A lysine stood in the middle of a largely helical face of the target, a hemerythrin-like domain-containing protein from Leptospira, offering both a charged tip and a long, greasy stem. An 84-residue minibinder was modelled against this face. All structures and effects on binding described here were computed by structure prediction, not measured.

Target sequence: MNIEFYKIQYAEIQKLLNDIEKRLLGEISEDMDELLHELASFSARLKLHLNLEENWIYPEIKNLQLENNLSLAEGFKSRTVDLKNSFKNYYFNWLLPSSILRNESQFREETEKLIFNLRNRIRKEESEVYVLF

Starting binder: MKDEKIVFSVYLPGKDGYGNPKEFTFEGTLKELSKDSGVSEEEVKKFIELELSVFDDFENDEENLKKTKKFLEKIEKKQKKRKR

The predicted pose of the binder on its target:
Amino acid sequence: MNIEFYKIQYAEIQKLLNDIEKRLLGEISEDMDELLHELASFSARLKLHLNLEENWIYPEIKNLQLENNLSLAEGFKSRTVDLKNSFKNYYFNWLLPSSILRNESQFREETEKLIFNLRNRIRKEESEVYVLF
Amino acid sequence: MKDEKIVFSVYLPGKDGYGNPKEFTFEGTLKELSKDSGVSEEEVKKFIELELSVFDDFENDEENLKKTKKFLEKIEKKQKKRKR
Repeated sequence: MNIEFYKIQYAEIQKLLNDIEKRLLGEISEDMDELLHELASFSARLKLHLNLEENWIYPEIKNLQLENNLSLAEGFKSRTVDLKNSFKNYYFNWLLPSSILRNESQFREETEKLIFNLRNRIRKEESEVYVLF
Repeated sequence: MKDEKIVFSVYLPGKDGYGNPKEFTFEGTLKELSKDSGVSEEEVKKFIELELSVFDDFENDEENLKKTKKFLEKIEKKQKKRKR
């Protein structure tokens, strides 16, 4: 397993999060096309990343010869499931431009929360899980 | 979803069938995407909803990839004709 591949995927996701966050500082309606493309690419990359983690990283955690490998595996799995569910609901809520424009304040708040939570996940995974490989 | 422009992306193996992943991005109203793909608006909507749901389920990954690749190839081919 090549853990650098997963680190690179997160770096690419982080670049998209930075771009989306910049949009939130400005007028959302002015650059709606750019925002829609950034959200679409972010969704596709996150979907691929989480699926690869669940199929390839999660089983390898259980195979580590560590005292706490099962606890690490369970924590990793639980956080992956939680993120999948919250992101699925997030993206479904904000797929349509009219939904965003009608509810700009809520969109900003939910997007900021998603970015904050995802950055915390990335930090935790890289410091606690990825270092083991 | 009817009159609004949707932007949707997926990562799939390249259209040459080799395993290198490629990002495909689609944009348009359901009507435009239906025209480009050659399937009904209802089928386009179901495709988008299926892609969103795959976050939770990998049981049909190979089948979903085949359906997705076929769908994307139709749209890409049509959109290339329009741009040229």

That lysine, K47, met binder E51 and F55. The binder's strands lay across the target helix running from D33 to L48, and its N-terminal loop reached target L96, P97 and S98. Each candidate was made from the best design so far, called the parent, and compared with it.

The first change, V54→S, replaced a binder loop valine that only grazed target K47. The modelled interaction got stronger, and this candidate became the parent. S54 formed a backbone hydrogen bond with K47, and binder P13 settled against target L48. A small polar residue may have let the loop sit more comfortably beside the lysine.

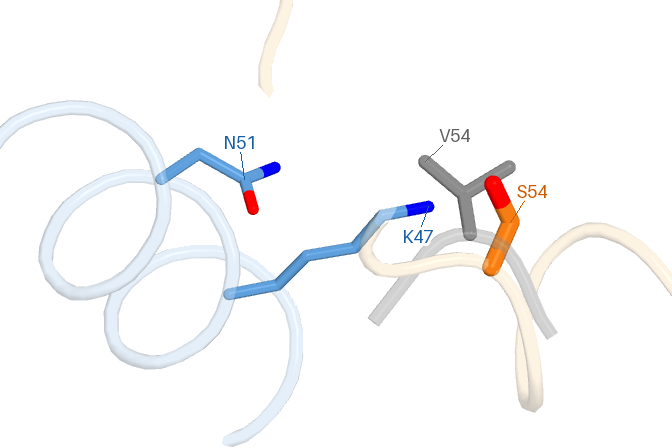
V54→S beside target K47 and N51, with the old side chain gray, the new one orange and target residues blue. In every panel, a dashed line is a polar contact in that particular model; a bond that most other predictions lack is treated as absent in the text.

Next, S53→P and S54→V replaced binder serines that had, respectively, rested on target F92 and hydrogen-bonded to target K47. Predicted binding was about the same, so the parent stayed. Neither new residue kept a steady contact, and binder I48 took over from L52 against target Y91. The contacts did not explain why these losses cost so little.

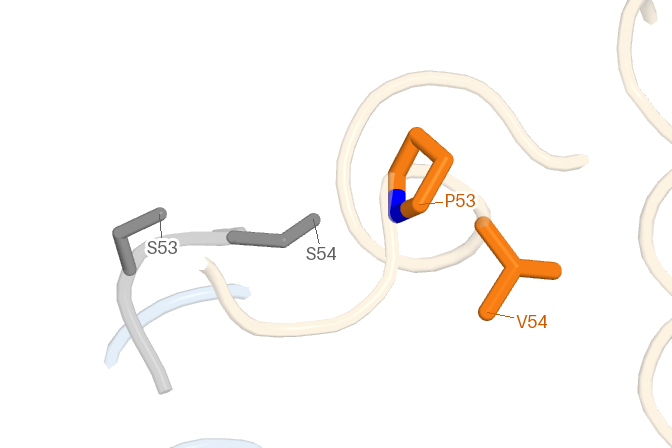
S53→P and S54→V, with the old binder laid onto the new pose and no target residue near enough to draw.

Binder E4 lay against target P97 and S98, hydrogen-bonding to the serine's backbone and side chain. With E4→K, the modelled interaction became far weaker, and the change was dropped. The binder could no longer be placed reliably. A lysine side chain cannot accept hydrogen bonds as a carboxylate does, so the loop probably lost an anchor.

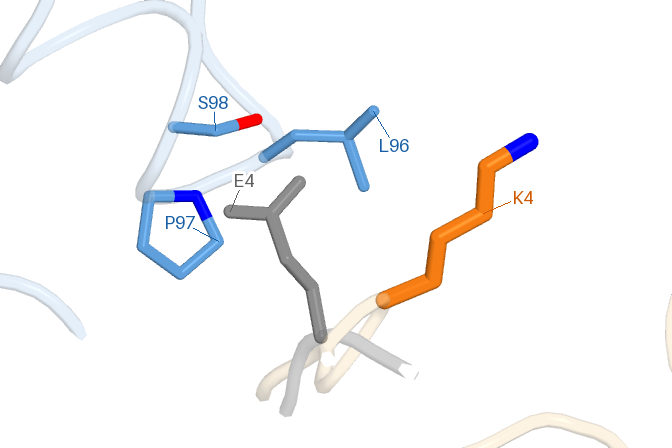
E4→K with target L96, P97 and S98.

E59→Y changed a glutamate in the binder's third helix that had no lasting contact with the target. This strengthened the modelled interaction and was carried forward. The tyrosine lay against target K47, L48 and N51, and binder N60 gained hydrogen bonds to target N51 and N55, although binder S54 lost its bond to K47. The ring likely covered nonpolar surface that glutamate had left unused.

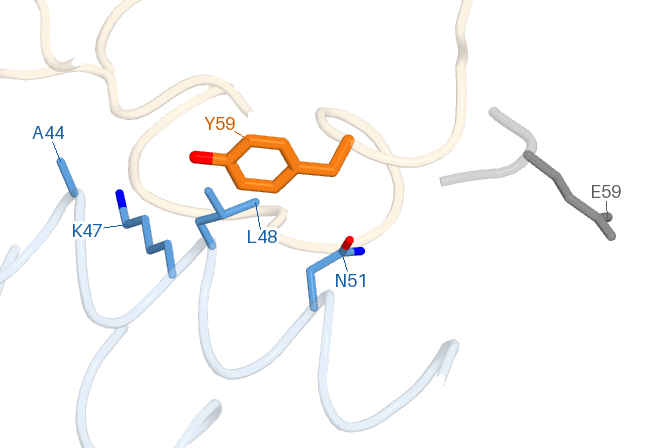
E59→Y with target A44, K47, L48 and N51, the old binder laid onto the new pose.

In the binder's second helix, L52→V shortened a leucine that touched target Y91 and L95 and made a backbone hydrogen bond with target K47. The modelled interaction held roughly level, and the parent was retained. Valine kept only the Y91 contact, which apparently sufficed in this setting.

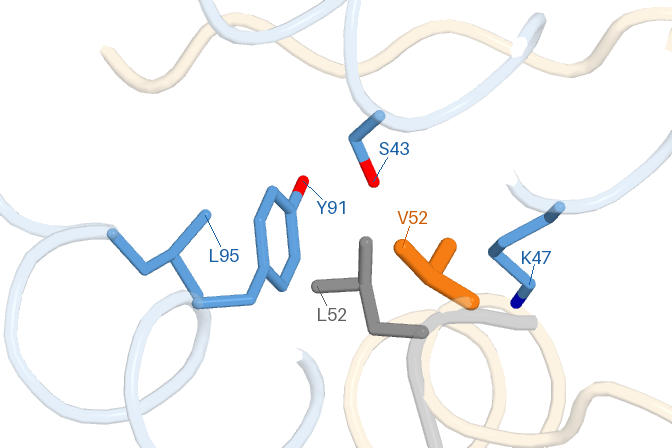
L52→V with target S43, K47, Y91 and L95.

Another candidate combined M1→I, E51→Q and D56→R. Binder M1 had touched target L96, and binder E51 had made a salt bridge and a backbone hydrogen bond with target K47. Binder D56 had paired with target K84 while sitting near the like-charged target E54. The modelled interaction weakened, and none of the changes was kept. I1 still touched L96 and R56 now paired with E54, but the salt bridges to K47 and K84 were gone, as was some nearby packing. Those bridges may have been worth more than the new one, though no change was tested alone.

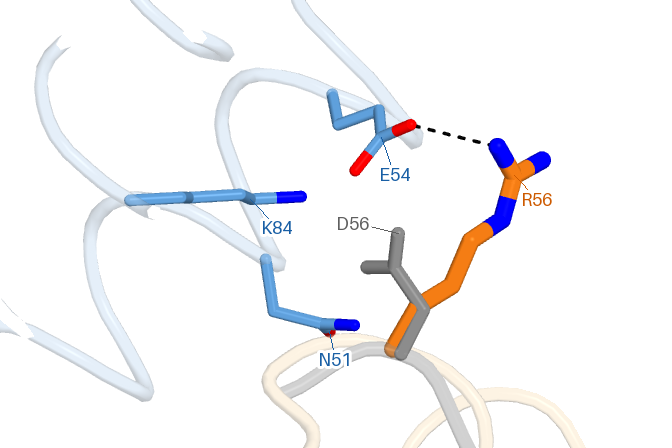
D56→R with target N51, E54 and K84.

F24→Y added a hydroxyl to a residue on the binder's second strand that made no consistent target contact. Predicted binding hardly moved, leaving the parent in place. The tyrosine did not engage the target either, and a new contact between binder Y18 and target L52 brought no evident benefit.

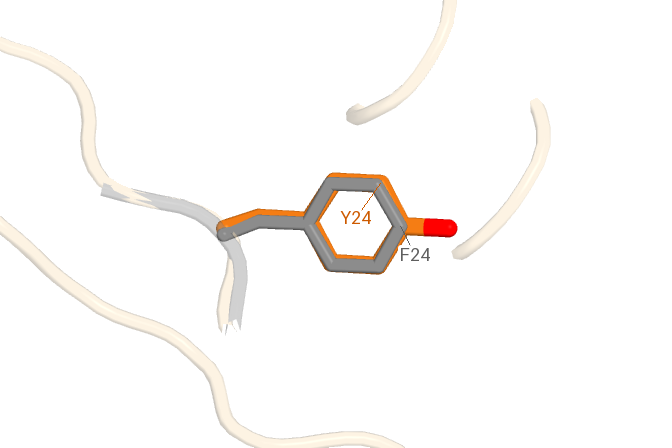
F24→Y, with no target residue close enough to show.

T25→I and F55→I came together. On the binder's second strand, T25 had just brushed target H37, while F55, in the third helix, had pressed against target K47, L50, K84 and F87. The modelled interaction grew stronger, giving a new parent. I25 packed against H37, and I55 kept K47 and K84 while trading L50 and F87 for target N51. Binder F8 also reached target L95, although binder E23 lost its salt bridge to target R45. Better strand packing, a closer fit of the smaller helix residue, or both could have been responsible.

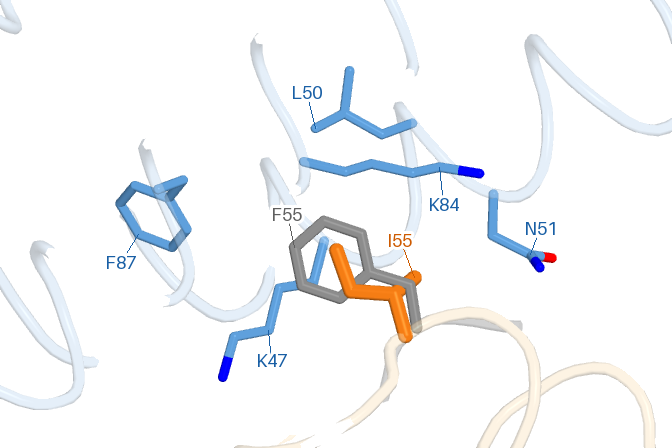
F55→I with target K47, L50, N51, K84 and F87.

N60→R replaced the binder asparagine that hydrogen-bonded to target N51 and N55. The result was a much weaker modelled interaction, so asparagine stayed. Arginine bonded only to N55, and the distant binder residues F8 and I25 lost their packing on target L95 and H37. The long side chain probably fitted poorly between the target asparagines and shifted the binder.

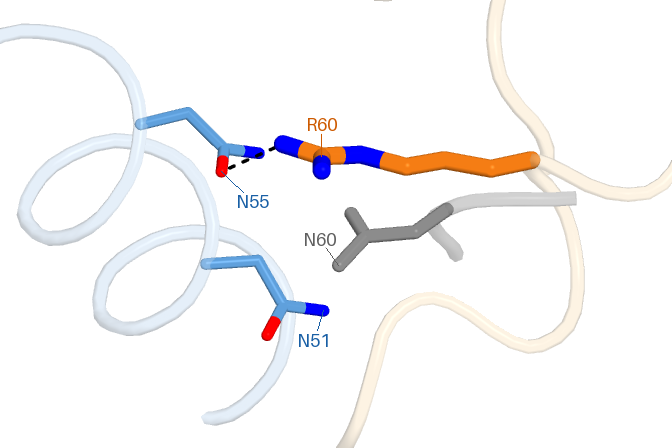
N60→R with target N51 and N55.

L52→V was then tried on the current parent, in which the binder leucine rested on target Y91. The modelled interaction got far weaker, and the candidate was set aside. Valine touched target Y91 and F92, but the binder lost the same F8 and I25 contacts, along with a hydrogen bond from its D56 to target N51. Since this change had earlier been neutral, its effect seemed to depend on the surrounding residues.

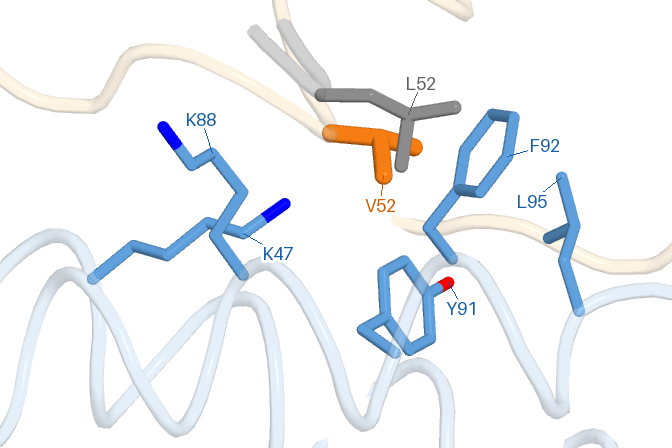
L52→V with target K47, K88, Y91, F92 and L95.

V7→M, E51→K and L52→F were applied at once. Binder V7 had sat against target L36 and H37, binder E51 had packed and paired with target K47, and binder L52 had touched target Y91. Predicted binding fell sharply, and the parent stood. No trustworthy pose emerged. Placing a lysine opposite K47 was a plausible cause, but either bulkier residue could also have crowded the interface.

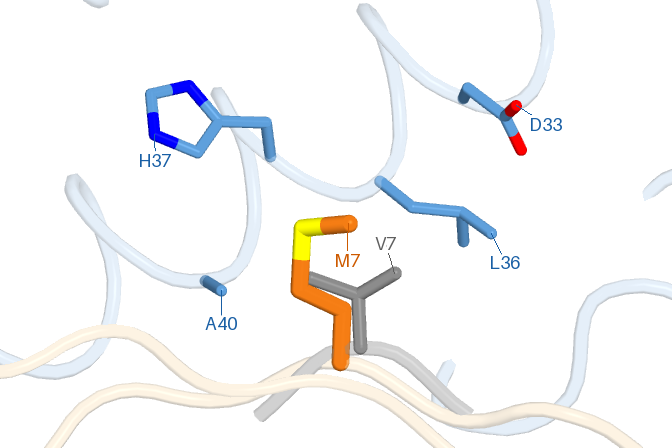
V7→M with target D33, L36, H37 and A40.

The next candidate carried M1→I, E4→A and Y59→G. Binder M1 had touched target L96, E4 had gripped the target's L96 to S98 stretch, and Y59 had covered target K47, L48 and N51. The modelled interaction weakened greatly, and the changes were discarded. The binder's placement became uncertain. Stripping away both the carboxylate and the ring likely removed important contacts, though their shares could not be separated.

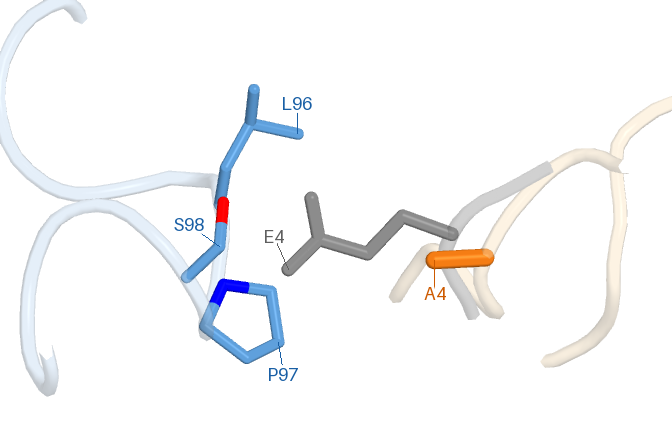
E4→A with target L96, P97 and S98, the variant laid onto the earlier design's pose.

P21→T altered a binder loop proline nestled against target F5 and L48. The modelled interaction was weaker, so proline remained. Threonine kept L48 but lost F5, suggesting that the proline ring supplied useful nonpolar surface or held the loop in shape.

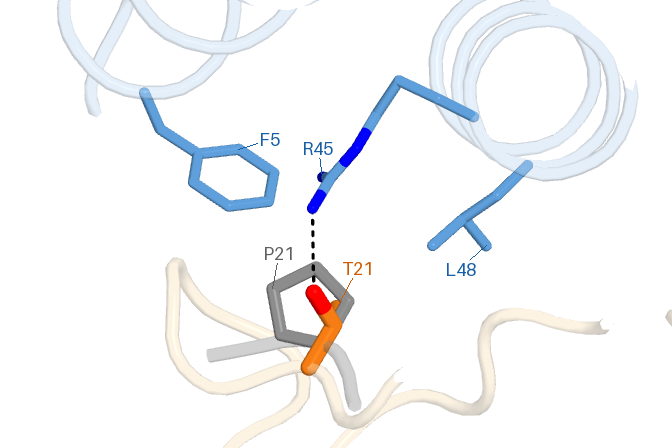
P21→T with target F5, R45 and L48.

On the binder's first strand, I6→K replaced an isoleucine that only skimmed target L95 and L96. A far weaker modelled interaction followed, and the change was rejected. There was no dependable pose, and such light contacts did not explain so large an effect. The charge may have been unwelcome beside the leucines, or may have disturbed the binder's own packing.

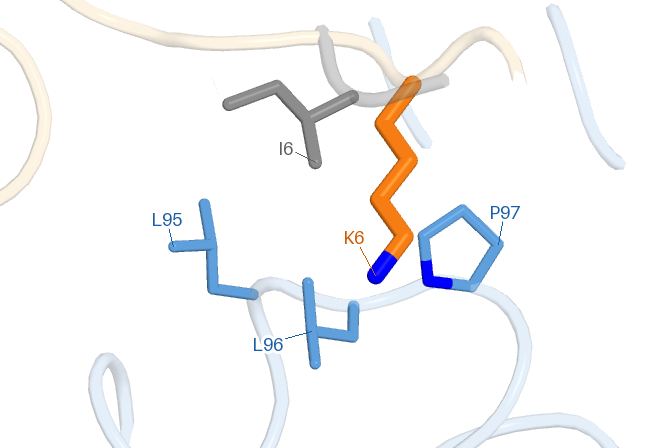
I6→K with target L95, L96 and P97, the variant laid onto the earlier design's pose.

V7→F, S9→T and Y18→V were tried as a group. Binder V7 had contacted target L36 and H37, binder S9 had met target A40, and binder Y18 had lightly touched target M1, F5, Y6 and W56. The modelled interaction lost strength, and the parent was kept. F7 added target D33 and T9 added target S41 and A44, while V18 had no stable contact. Binder E27 gained target H37, but binder I25 lost it, and binder F8 lost target L95. The larger side chains perhaps propped the strands away from their earlier fit.

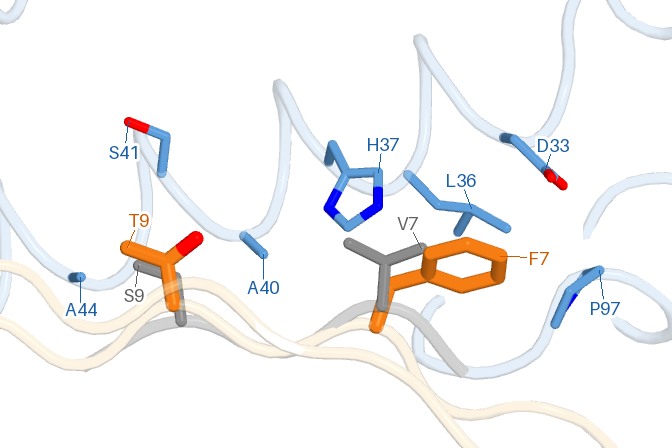
V7→F and S9→T with target D33, L36, H37, A40, S41, A44 and P97.

F8→L, Y18→E and L52→V made up another candidate. Binder F8 had lain against target Y91 and L95, Y18 had grazed target M1, F5, Y6 and W56, and binder L52 had touched Y91. The modelled interaction got stronger, and all three changes were kept. L8 only brushed target A40, Y91 and L95, and E18 only brushed F5. V52 packed against target Y91 and F92, while binder E51 gained packing and a hydrogen bond with Y91, plus a backbone hydrogen bond with target K47. Because L52→V alone had fared badly on this same parent, one or both companions evidently made the difference, possibly by freeing space around Y91.

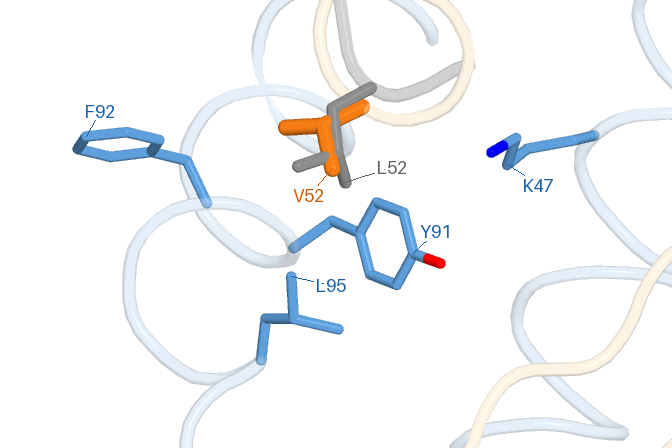
L52→V with target K47, Y91, F92 and L95.

That candidate was the best overall, with a confidently predicted interface and a far stronger modelled interaction than the start. It carried F8→L, Y18→E, T25→I, L52→V, V54→S, F55→I and E59→Y.

Final binder: MKDEKIVLSVYLPGKDGEGNPKEFIFEGTLKELSKDSGVSEEEVKKFIELEVSSIDDFYNDEENLKKTKKFLEKIEKKQKKRKR

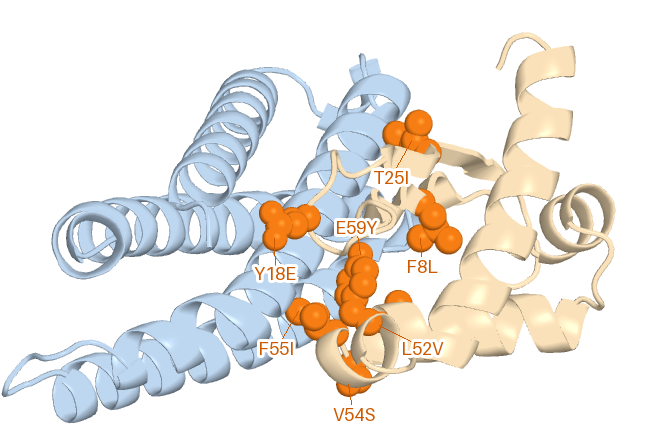
The final complex, with the target pale blue, the binder pale orange and side chains that differ from the start as orange spheres.

The predictions favored a binder that surrounded target K47 with a glutamate at position 51, a hydrophobic side chain at 55 and an aromatic ring at 59. On the flanks, they favored a glutamate at 4 to hydrogen-bond with target S98 and an asparagine at 60 for target N51 and N55, probably helped by an aspartate at 56 facing target K84. Proline at 21 suited target F5 and L48, and the best design used compact residues at 7 and 9 and isoleucine at 25 along the target helix bearing H37. Binder positions 8 and 52, both near target Y91, appeared to need nonpolar side chains chosen together. The predictions disfavored lysine at 4 or 6 and arginine at 60, as well as combinations that removed the salt bridge to K47 or added bulk at 7 and 9.